# Nanobody substitutions against a PD-(D/E)XK nuclease family transposase

The site on this PD-(D/E)XK nuclease family transposase posed a mixed chemical problem. Its helices displayed acidic, basic and hydrophobic side chains close together, so a binder had to cover nonpolar surface without leaving the neighboring charges buried and unpaired.

Target sequence: MTTAELFVEATKKNYQFPFRGMINIIDLWELSVQNLDLVFKSLNADYKKSEEESLLSAQTKESEELSEKIEIVKYIVNEKLAEKKAKEDAKKNREMKQRLLEIKAKRQDAALEGLSDAELDKMIQAME

Starting nanobody (VHH): QVQLQESGGGLVQPGGSLRLSCAASGFTFRHHDMNWVRQAPGEGREWVSSISGTIAIPYYADSVKGRFTIARDNVKNTLYLLMDSLKSDDTAVYYCARSDSVILYTIDGIDSWGQGTQVTVSS

A model of the two together, with the target as the first chain:
């Protein structure tokens, strides 16, 4: 089962998740990672209990639904953390790029400061 | 007592393939997310791939996506990593690792580590 198929099924079946009552998938995206961990722990406890009952098809379907809900919570957590990391990396990259550009600018200025007055005058004349 | 034993490492040419295995014991394997983590010489540990225990959904670092395949066999309690299109940058010790955390793409949720198996990609 792919992640896309999982979310399609969850939407069609209107999956509900335990968090101070029952919430839907859209509400999960609003939760902090810490609160999503609480949802995970609740679902995981129910899943472990459901695996002890395997003689009926209804019990198998309950265990499967719990497994799917658990994977949805894990996916959302990992998307939130990946997004946070990407923002942090982009910030670090922008800061490093700015630092490197400043170093290049200082080297260019130092090279220009090493020129004679005649050389500087020649460069100024070329811009007219 | 949790035990994780990796095997299948070795020397391979660039573009080559390897299949890593990890035998797991001492816990209910299907209840835990499993991971591959690697450590290149002189570097920190880098998360490579994870697979959930519930419905076996795989996750990959961007650096290995499309080249590596993680799999698990919950009957044999074995974790696998099929590595294709290997590059010199893939040279590392590869660790089998167990997590009991909702966070899969980092090493912060790992509570158990194997001994590691060396993978060397050299021309």
């Amino acid at each position: 089962m792919t992640t896309a198929e999982l979310f399609v099924e969850a939407t069609k079946k209107n999956y509900q998740f335990p968090f101070r009552g029952m919430i839907n998938i859209i509400d999960l995206w609003e939760l902090s990672v810490q609160n999503l961990d609480l949802v995970f722990k609740s679902l995981n406890a129910d899943y472990k209990k459901s695996e002890e009952e395997s003689l009926l098809s209804a019990q198998t379907k309950e265990s499967e639904e719990l497994s799917e809900k658990i994977e949805i919570v894990k996916y959302i957590v990992n998307e939130k953390l990946a997004e946070k990391k990407a923002k942090e990396d982009a910030k670090k990259n922008r800061e490093m790029k700015q630092r490197l550009l400043e170093i290049k600018a200082k080297r260019q200025d130092a090279a220009l400061e090493g020129l004679s007055d005649a050389e500087l005058d020649k460069m100024i004349q070329a811009m007219e | 007592q949790v035990q994780l034993q990796e095997s299948g490492g070795g020397l391979v040419q660039p573009g080559g393939s390897l299949r890593l295995s990890c035998a797991a014991s001492g816990f209910t394997f299907r209840h835990h997310d499993m991971n591959w983590v690697r450590q290149a010489p002189g570097e920190g540990r880098e998360w490579v791939s994870s697979i959930s225990g519930t419905i076996a959904i795989p996750y990959y670092a961007d650096s290995v996506k499309g080249r590596f395949t993680i799999a698990r066999d919950n009957v044999k309690n074995t974790l696998y990593l099929l590595m294709d299109s290997l590059k010199s940058d893939d040279t590392a010790v590869y660790y089998c690792a167990r997590s009991d955390s909702v966070i899969l793409y980092t090493i912060d949720g790992i509570d158990s580590w194997g001994q590691g198996t060396q993978v060397t990609v050299s021309s």

Residues were numbered sequentially along each chain, not by an antibody scheme. All structures were predicted, and every effect was computed from the modelled interface rather than measured.

## I57->A/I103->R

The variant I57->A/I103->R underperformed the starting design in silico. Originally, I57 in CDR2 lay against target E71, and I103 in CDR3 against target L81. The variant could not be placed reliably, so lost packing was only a possible cause.

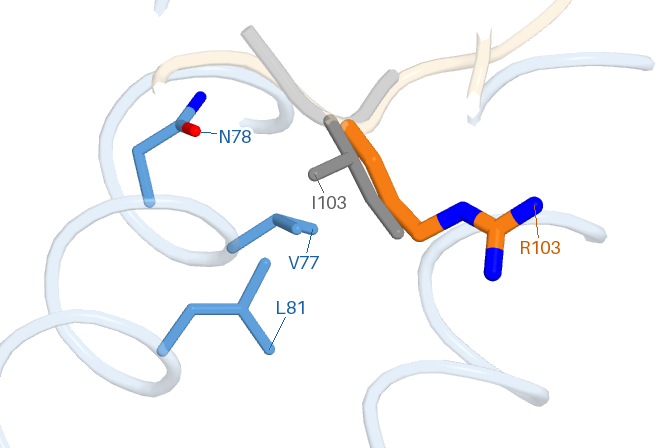
Binder I103->R beside target V77, N78 and L81, with the old side chain in gray, the new one in orange and target residues in blue. Only one of the repeated predictions is pictured each time, with dashes for its possible hydrogen bonds; the discussion ignores those that don't recur across predictions.

## S52->T/Y105->R

Predicted affinity increased with S52->T/Y105->R, which became the current lead. In CDR2, T52 kept serine's hydrogen bond to target E71 and, with its extra methyl group, also packed against that residue. In CDR3, R105 retained tyrosine's contact with target N78 and added a salt bridge to target E79. Binder D33 also gained packing against target K74. Either substitution could have been responsible.

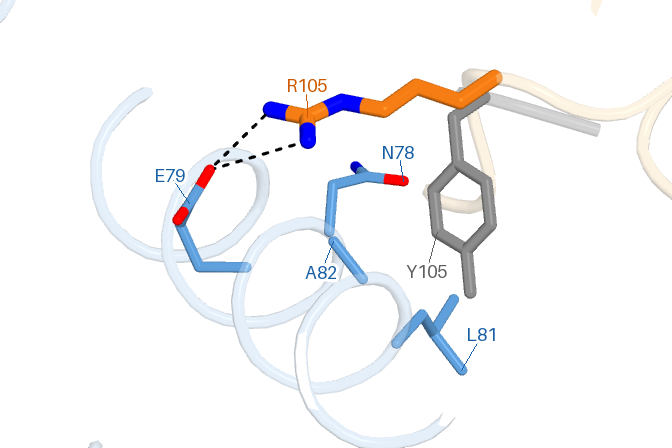
Binder Y105->R with target N78, E79, L81 and A82.

## Y59->I/V102->W

Y59->I/V102->W was computed to be strongly unfavorable. Y59 in CDR2 had only grazed target Y75, whereas V102 in CDR3 had nestled among target F40, K74 and V77, its backbone hydrogen-bonded to target N78. Crowding by tryptophan was plausible, but no dependable pose emerged to show it.

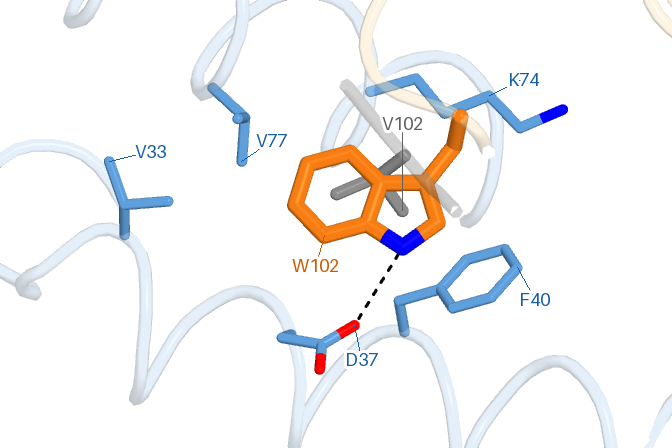
Binder V102->W among target V33, D37, F40, K74 and V77.

## I103->L/R105->G

I103->L/R105->G outperformed the current lead in silico and replaced it. Locally, contact diminished: L103 only brushed target V77 and L81, and G105 gave up arginine's contacts with target N78 and E79. The backbone hydrogen bonds from binder V102 and L104 to target N78 disappeared, as did a hydrogen bond from binder H31 to target E51.

In exchange, binder D100 gained a hydrogen bond to target N44 and a salt bridge to target K48, while H31 settled against target Y47. Glycine's flexibility may have let CDR3 rearrange, although neither substitution was tested alone.

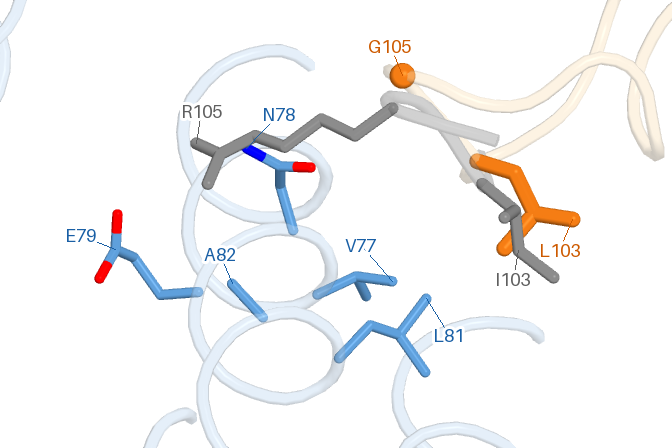
Binder I103->L/R105->G alongside target V77, N78, E79, L81 and A82.

## T54->S

Predicted affinity was essentially unchanged by T54->S, and threonine was retained. This CDR2 residue had packed against target S67 and hydrogen-bonded to target E71. Serine bonded to target Y47 instead, while binder I55 picked up contact with S67, suggesting a roughly even trade.

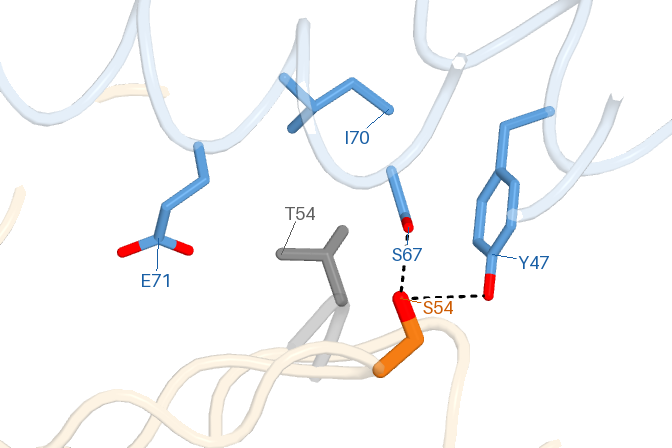
Binder T54->S with target Y47, S67, I70 and E71.

## V102->W

On its own, V102->W sharply decreased predicted affinity. Valine had fitted against target D37, F40, V73, K74 and V77. Tryptophan hydrogen-bonded to D37 but no longer reached V73. Binder D100 also lost its links to target N44 and K48, and binder L104 left target K74. The bulky indole probably displaced the loop, a cost that new packing between binder Y59 and target Y75 did not offset.

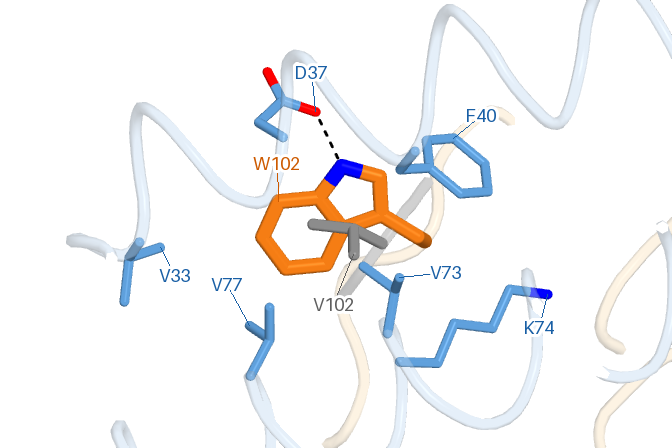
Binder V102->W amid target V33, D37, F40, V73, K74 and V77.

## D100->W/L103->W

The CDR3 pair D100->W/L103->W underperformed by a wide margin in silico. W100 rested on target F40, forfeiting aspartate's polar bonds to target N44 and K48. W103 packed against target D37, V77 and L81, where leucine had made little contact.

The nanobody shifted, and its R30 switched salt-bridge partners from target E51 to E64. The added aromatic surface apparently could not make up for the disrupted polar pairings.

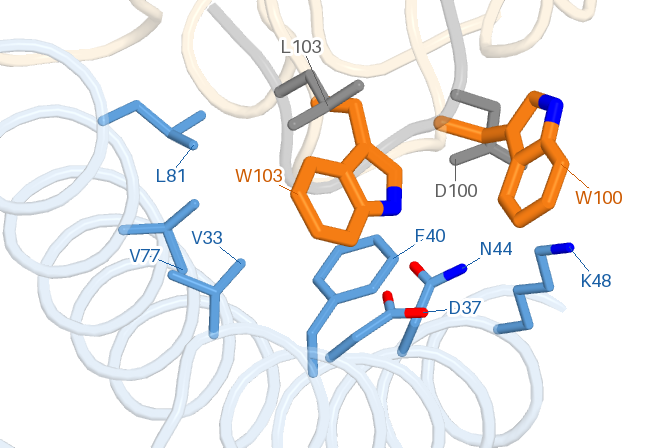
Binder D100->W/L103->W with target D37, F40, N44, K48, V77 and L81.

## T52->N

T52->N was computed to be unfavorable. Asparagine preserved threonine's hydrogen bond and packing with target E71 and added a hydrogen bond to target S67, so the contacts did not explain the result. The cost of stripping water from an amide was one possibility.

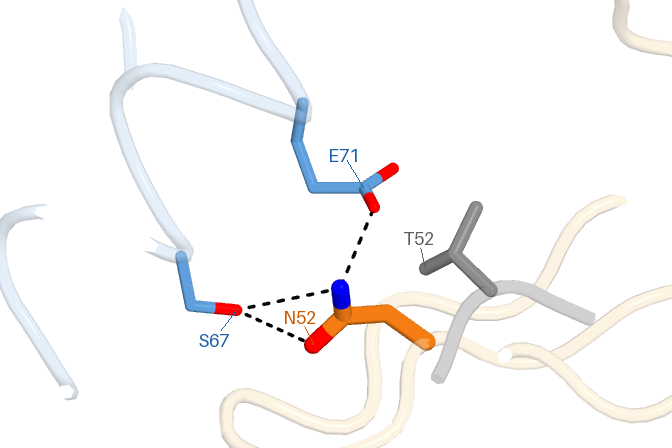
Binder T52->N next to target S67 and E71.

## H32->Y

With H32->Y in CDR1, predicted affinity increased, and this variant became the current lead. Histidine had made no persistent contact with the target, and tyrosine only skimmed target K48. So light a touch hardly explained the gain, though the larger ring may have helped support the loop.

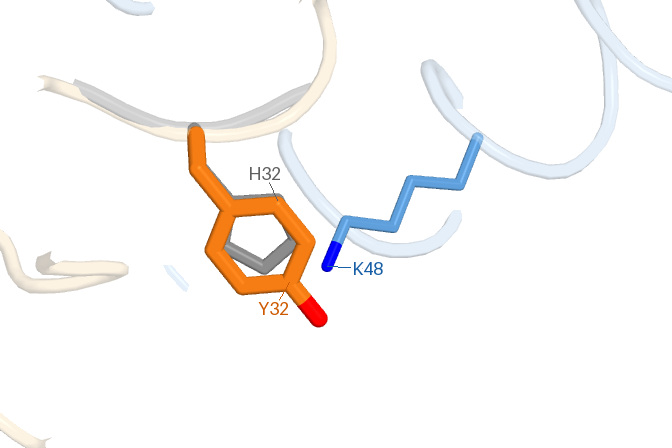
Binder H32->Y near target K48.

## Y32->D/V102->F

Combining Y32->D/V102->F caused a large decrease in predicted affinity. The substitutions replaced the ring near target K48 and enlarged the side chain seated against target F40, V73 and V77. The pose was too uncertain to interpret. Crowding at binder position 102 would have matched the tryptophan result, but aspartate could also have contributed.

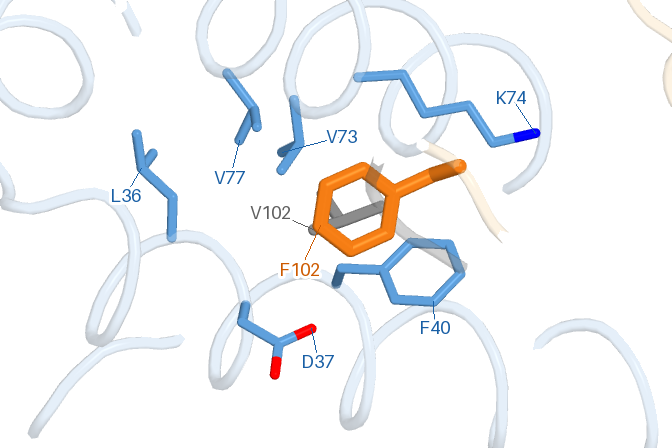
Binder V102->F among target L36, D37, F40, V73, K74 and V77.

## T52->Y/L104->Q

In silico, T52->Y/L104->Q greatly underperformed the current lead. Y52 lay against target E71 and K74 but lacked threonine's hydrogen bond to E71. In CDR3, leucine's packing against K74 gave way to glancing contacts between Q104 and target K74 and N78.

Binder T54 gained contact with target Y47, but binder I55 and V102 lost target M1 and V73, respectively. Both the added bulk and the loss of a nonpolar side chain may have mattered.

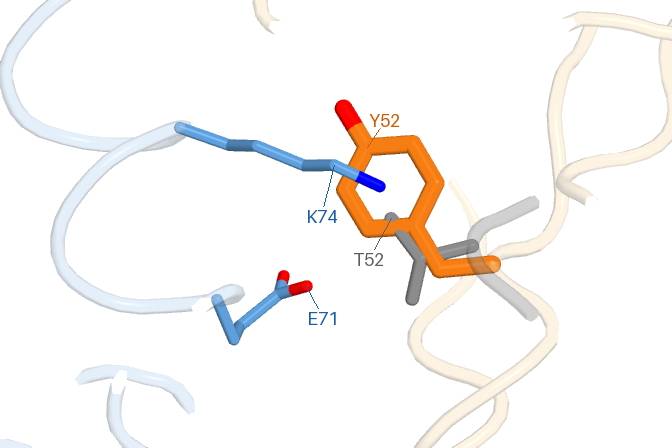
Binder T52->Y beside target E71 and K74.

## Y32->R/S101->R

Y32->R/S101->R was computed to be highly unfavorable. R32 lost tyrosine's faint contact with target K48. In CDR3, S101 had scarcely reached target F40 and K74, whereas R101 packed against F40 and formed a salt bridge with target D37.

The binder also moved, separating its R30, H31 and T54 from their respective interactions with target E51, K48 and S67. New bonds to target Y47 and E64 apparently did not compensate.

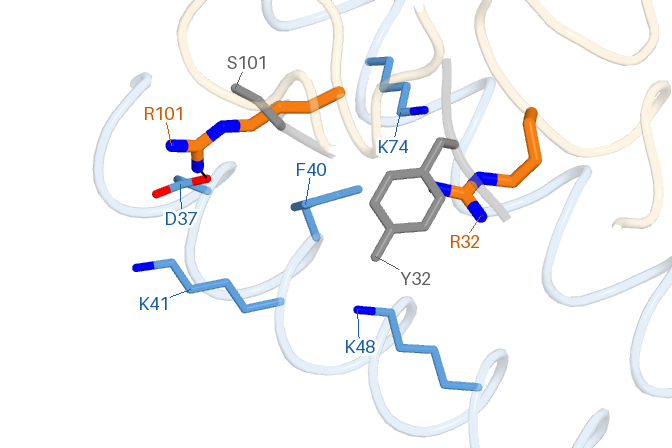
Binder Y32->R/S101->R with target D37, F40, K41, K48 and K74.

## V102->W in the Y32 background

Introduced into the lead carrying Y32, V102->W again underperformed severely in silico. Tryptophan reached target V33 and hydrogen-bonded to target D37 and, through its backbone, N78, but lost valine's contact with target V73.

Binder D100 lost its bond to target N44, CDR2 lost some packing against target I70 and E71, and binder D33 approached the like-charged E71. Accommodating the indole seemed to disturb the wider interface.

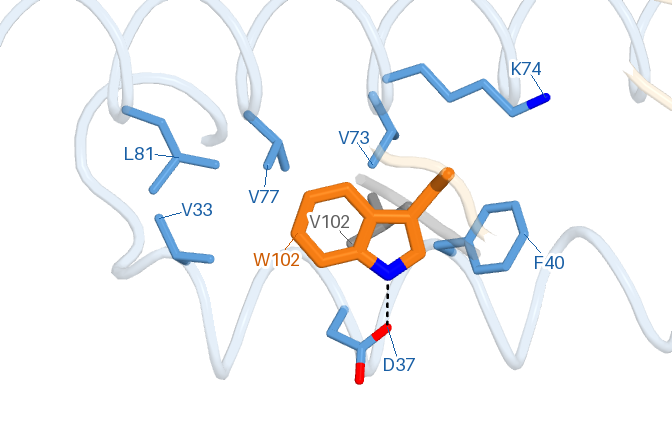
Binder V102->W with target V33, D37, F40, V73, K74, V77 and L81.

## Y32->Q/T54->S

Predicted affinity decreased with Y32->Q/T54->S. Q32 did not maintain tyrosine's light touch on target K48. S54 kept the hydrogen bond to target E71 but lost packing against target S67 and I70, and binder I55 parted from target M1. Because T54->S had been neutral in an earlier lead, removing tyrosine was the likelier cause.

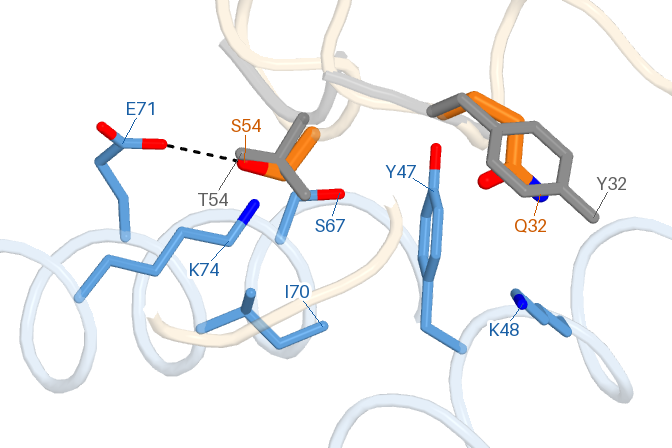
Binder Y32->Q/T54->S near target Y47, K48, S67, I70, E71 and K74.

## T54->V/I55->F

T54->V/I55->F was computed to be about neutral and was not carried forward. V54 still touched target S67 but lost target I70 and the hydrogen bond to target E71. F55 covered the same target residues as isoleucine: M1, L6, S67, E68 and E71. Although binder L104 also lost contact with target K74, this part of CDR2 appeared tolerant of change.

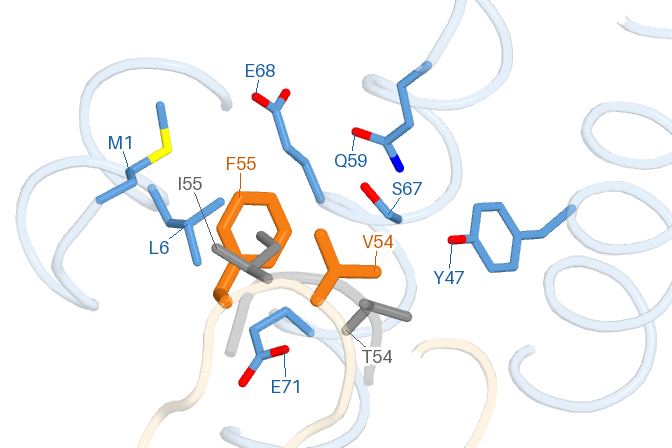
Binder T54->V/I55->F with target M1, L6, Y47, S67, E68 and E71.

## The resulting design

The best design carried H32->Y/S52->T/I103->L/Y105->G relative to the start, which it far outperformed in silico. Its interface was predicted with moderate confidence.

Final sequence: QVQLQESGGGLVQPGGSLRLSCAASGFTFRHYDMNWVRQAPGEGREWVSSITGTIAIPYYADSVKGRFTIARDNVKNTLYLLMDSLKSDDTAVYYCARSDSVLLGTIDGIDSWGQGTQVTVSS

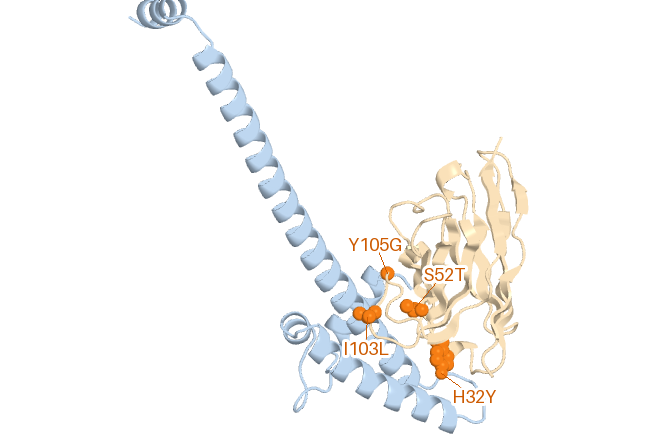
The whole final complex, with the target in pale blue, the binder in pale orange and side chains that differ from the start as orange spheres.

## What this target wanted from a binder

The predictions favored a compact hydrophobic side chain, valine, at binder position 102, against target F40, V73 and V77. Around it lay complementary charges: binder D100 with target K48, binder D33 with target K74, and binder R30 with target E51, although the last two pairs were never varied.

Target E71 accepted hydrogen bonds from binder T52, T54 and Y59. A small hydroxyl-bearing residue suited position 52, while positions 54 and 55 allowed more latitude. Binder H31, I55, I57 and L104 supplied further packing. Tyrosine at 32 and the L103/G105 pair were favored despite little direct contact.

The predictions argued against tryptophan at 102 and asparagine at 52. Combinations placing bulky residues at 52 or 100–102 also fared poorly, so new local contacts were worth little when the surrounding pairings were lost.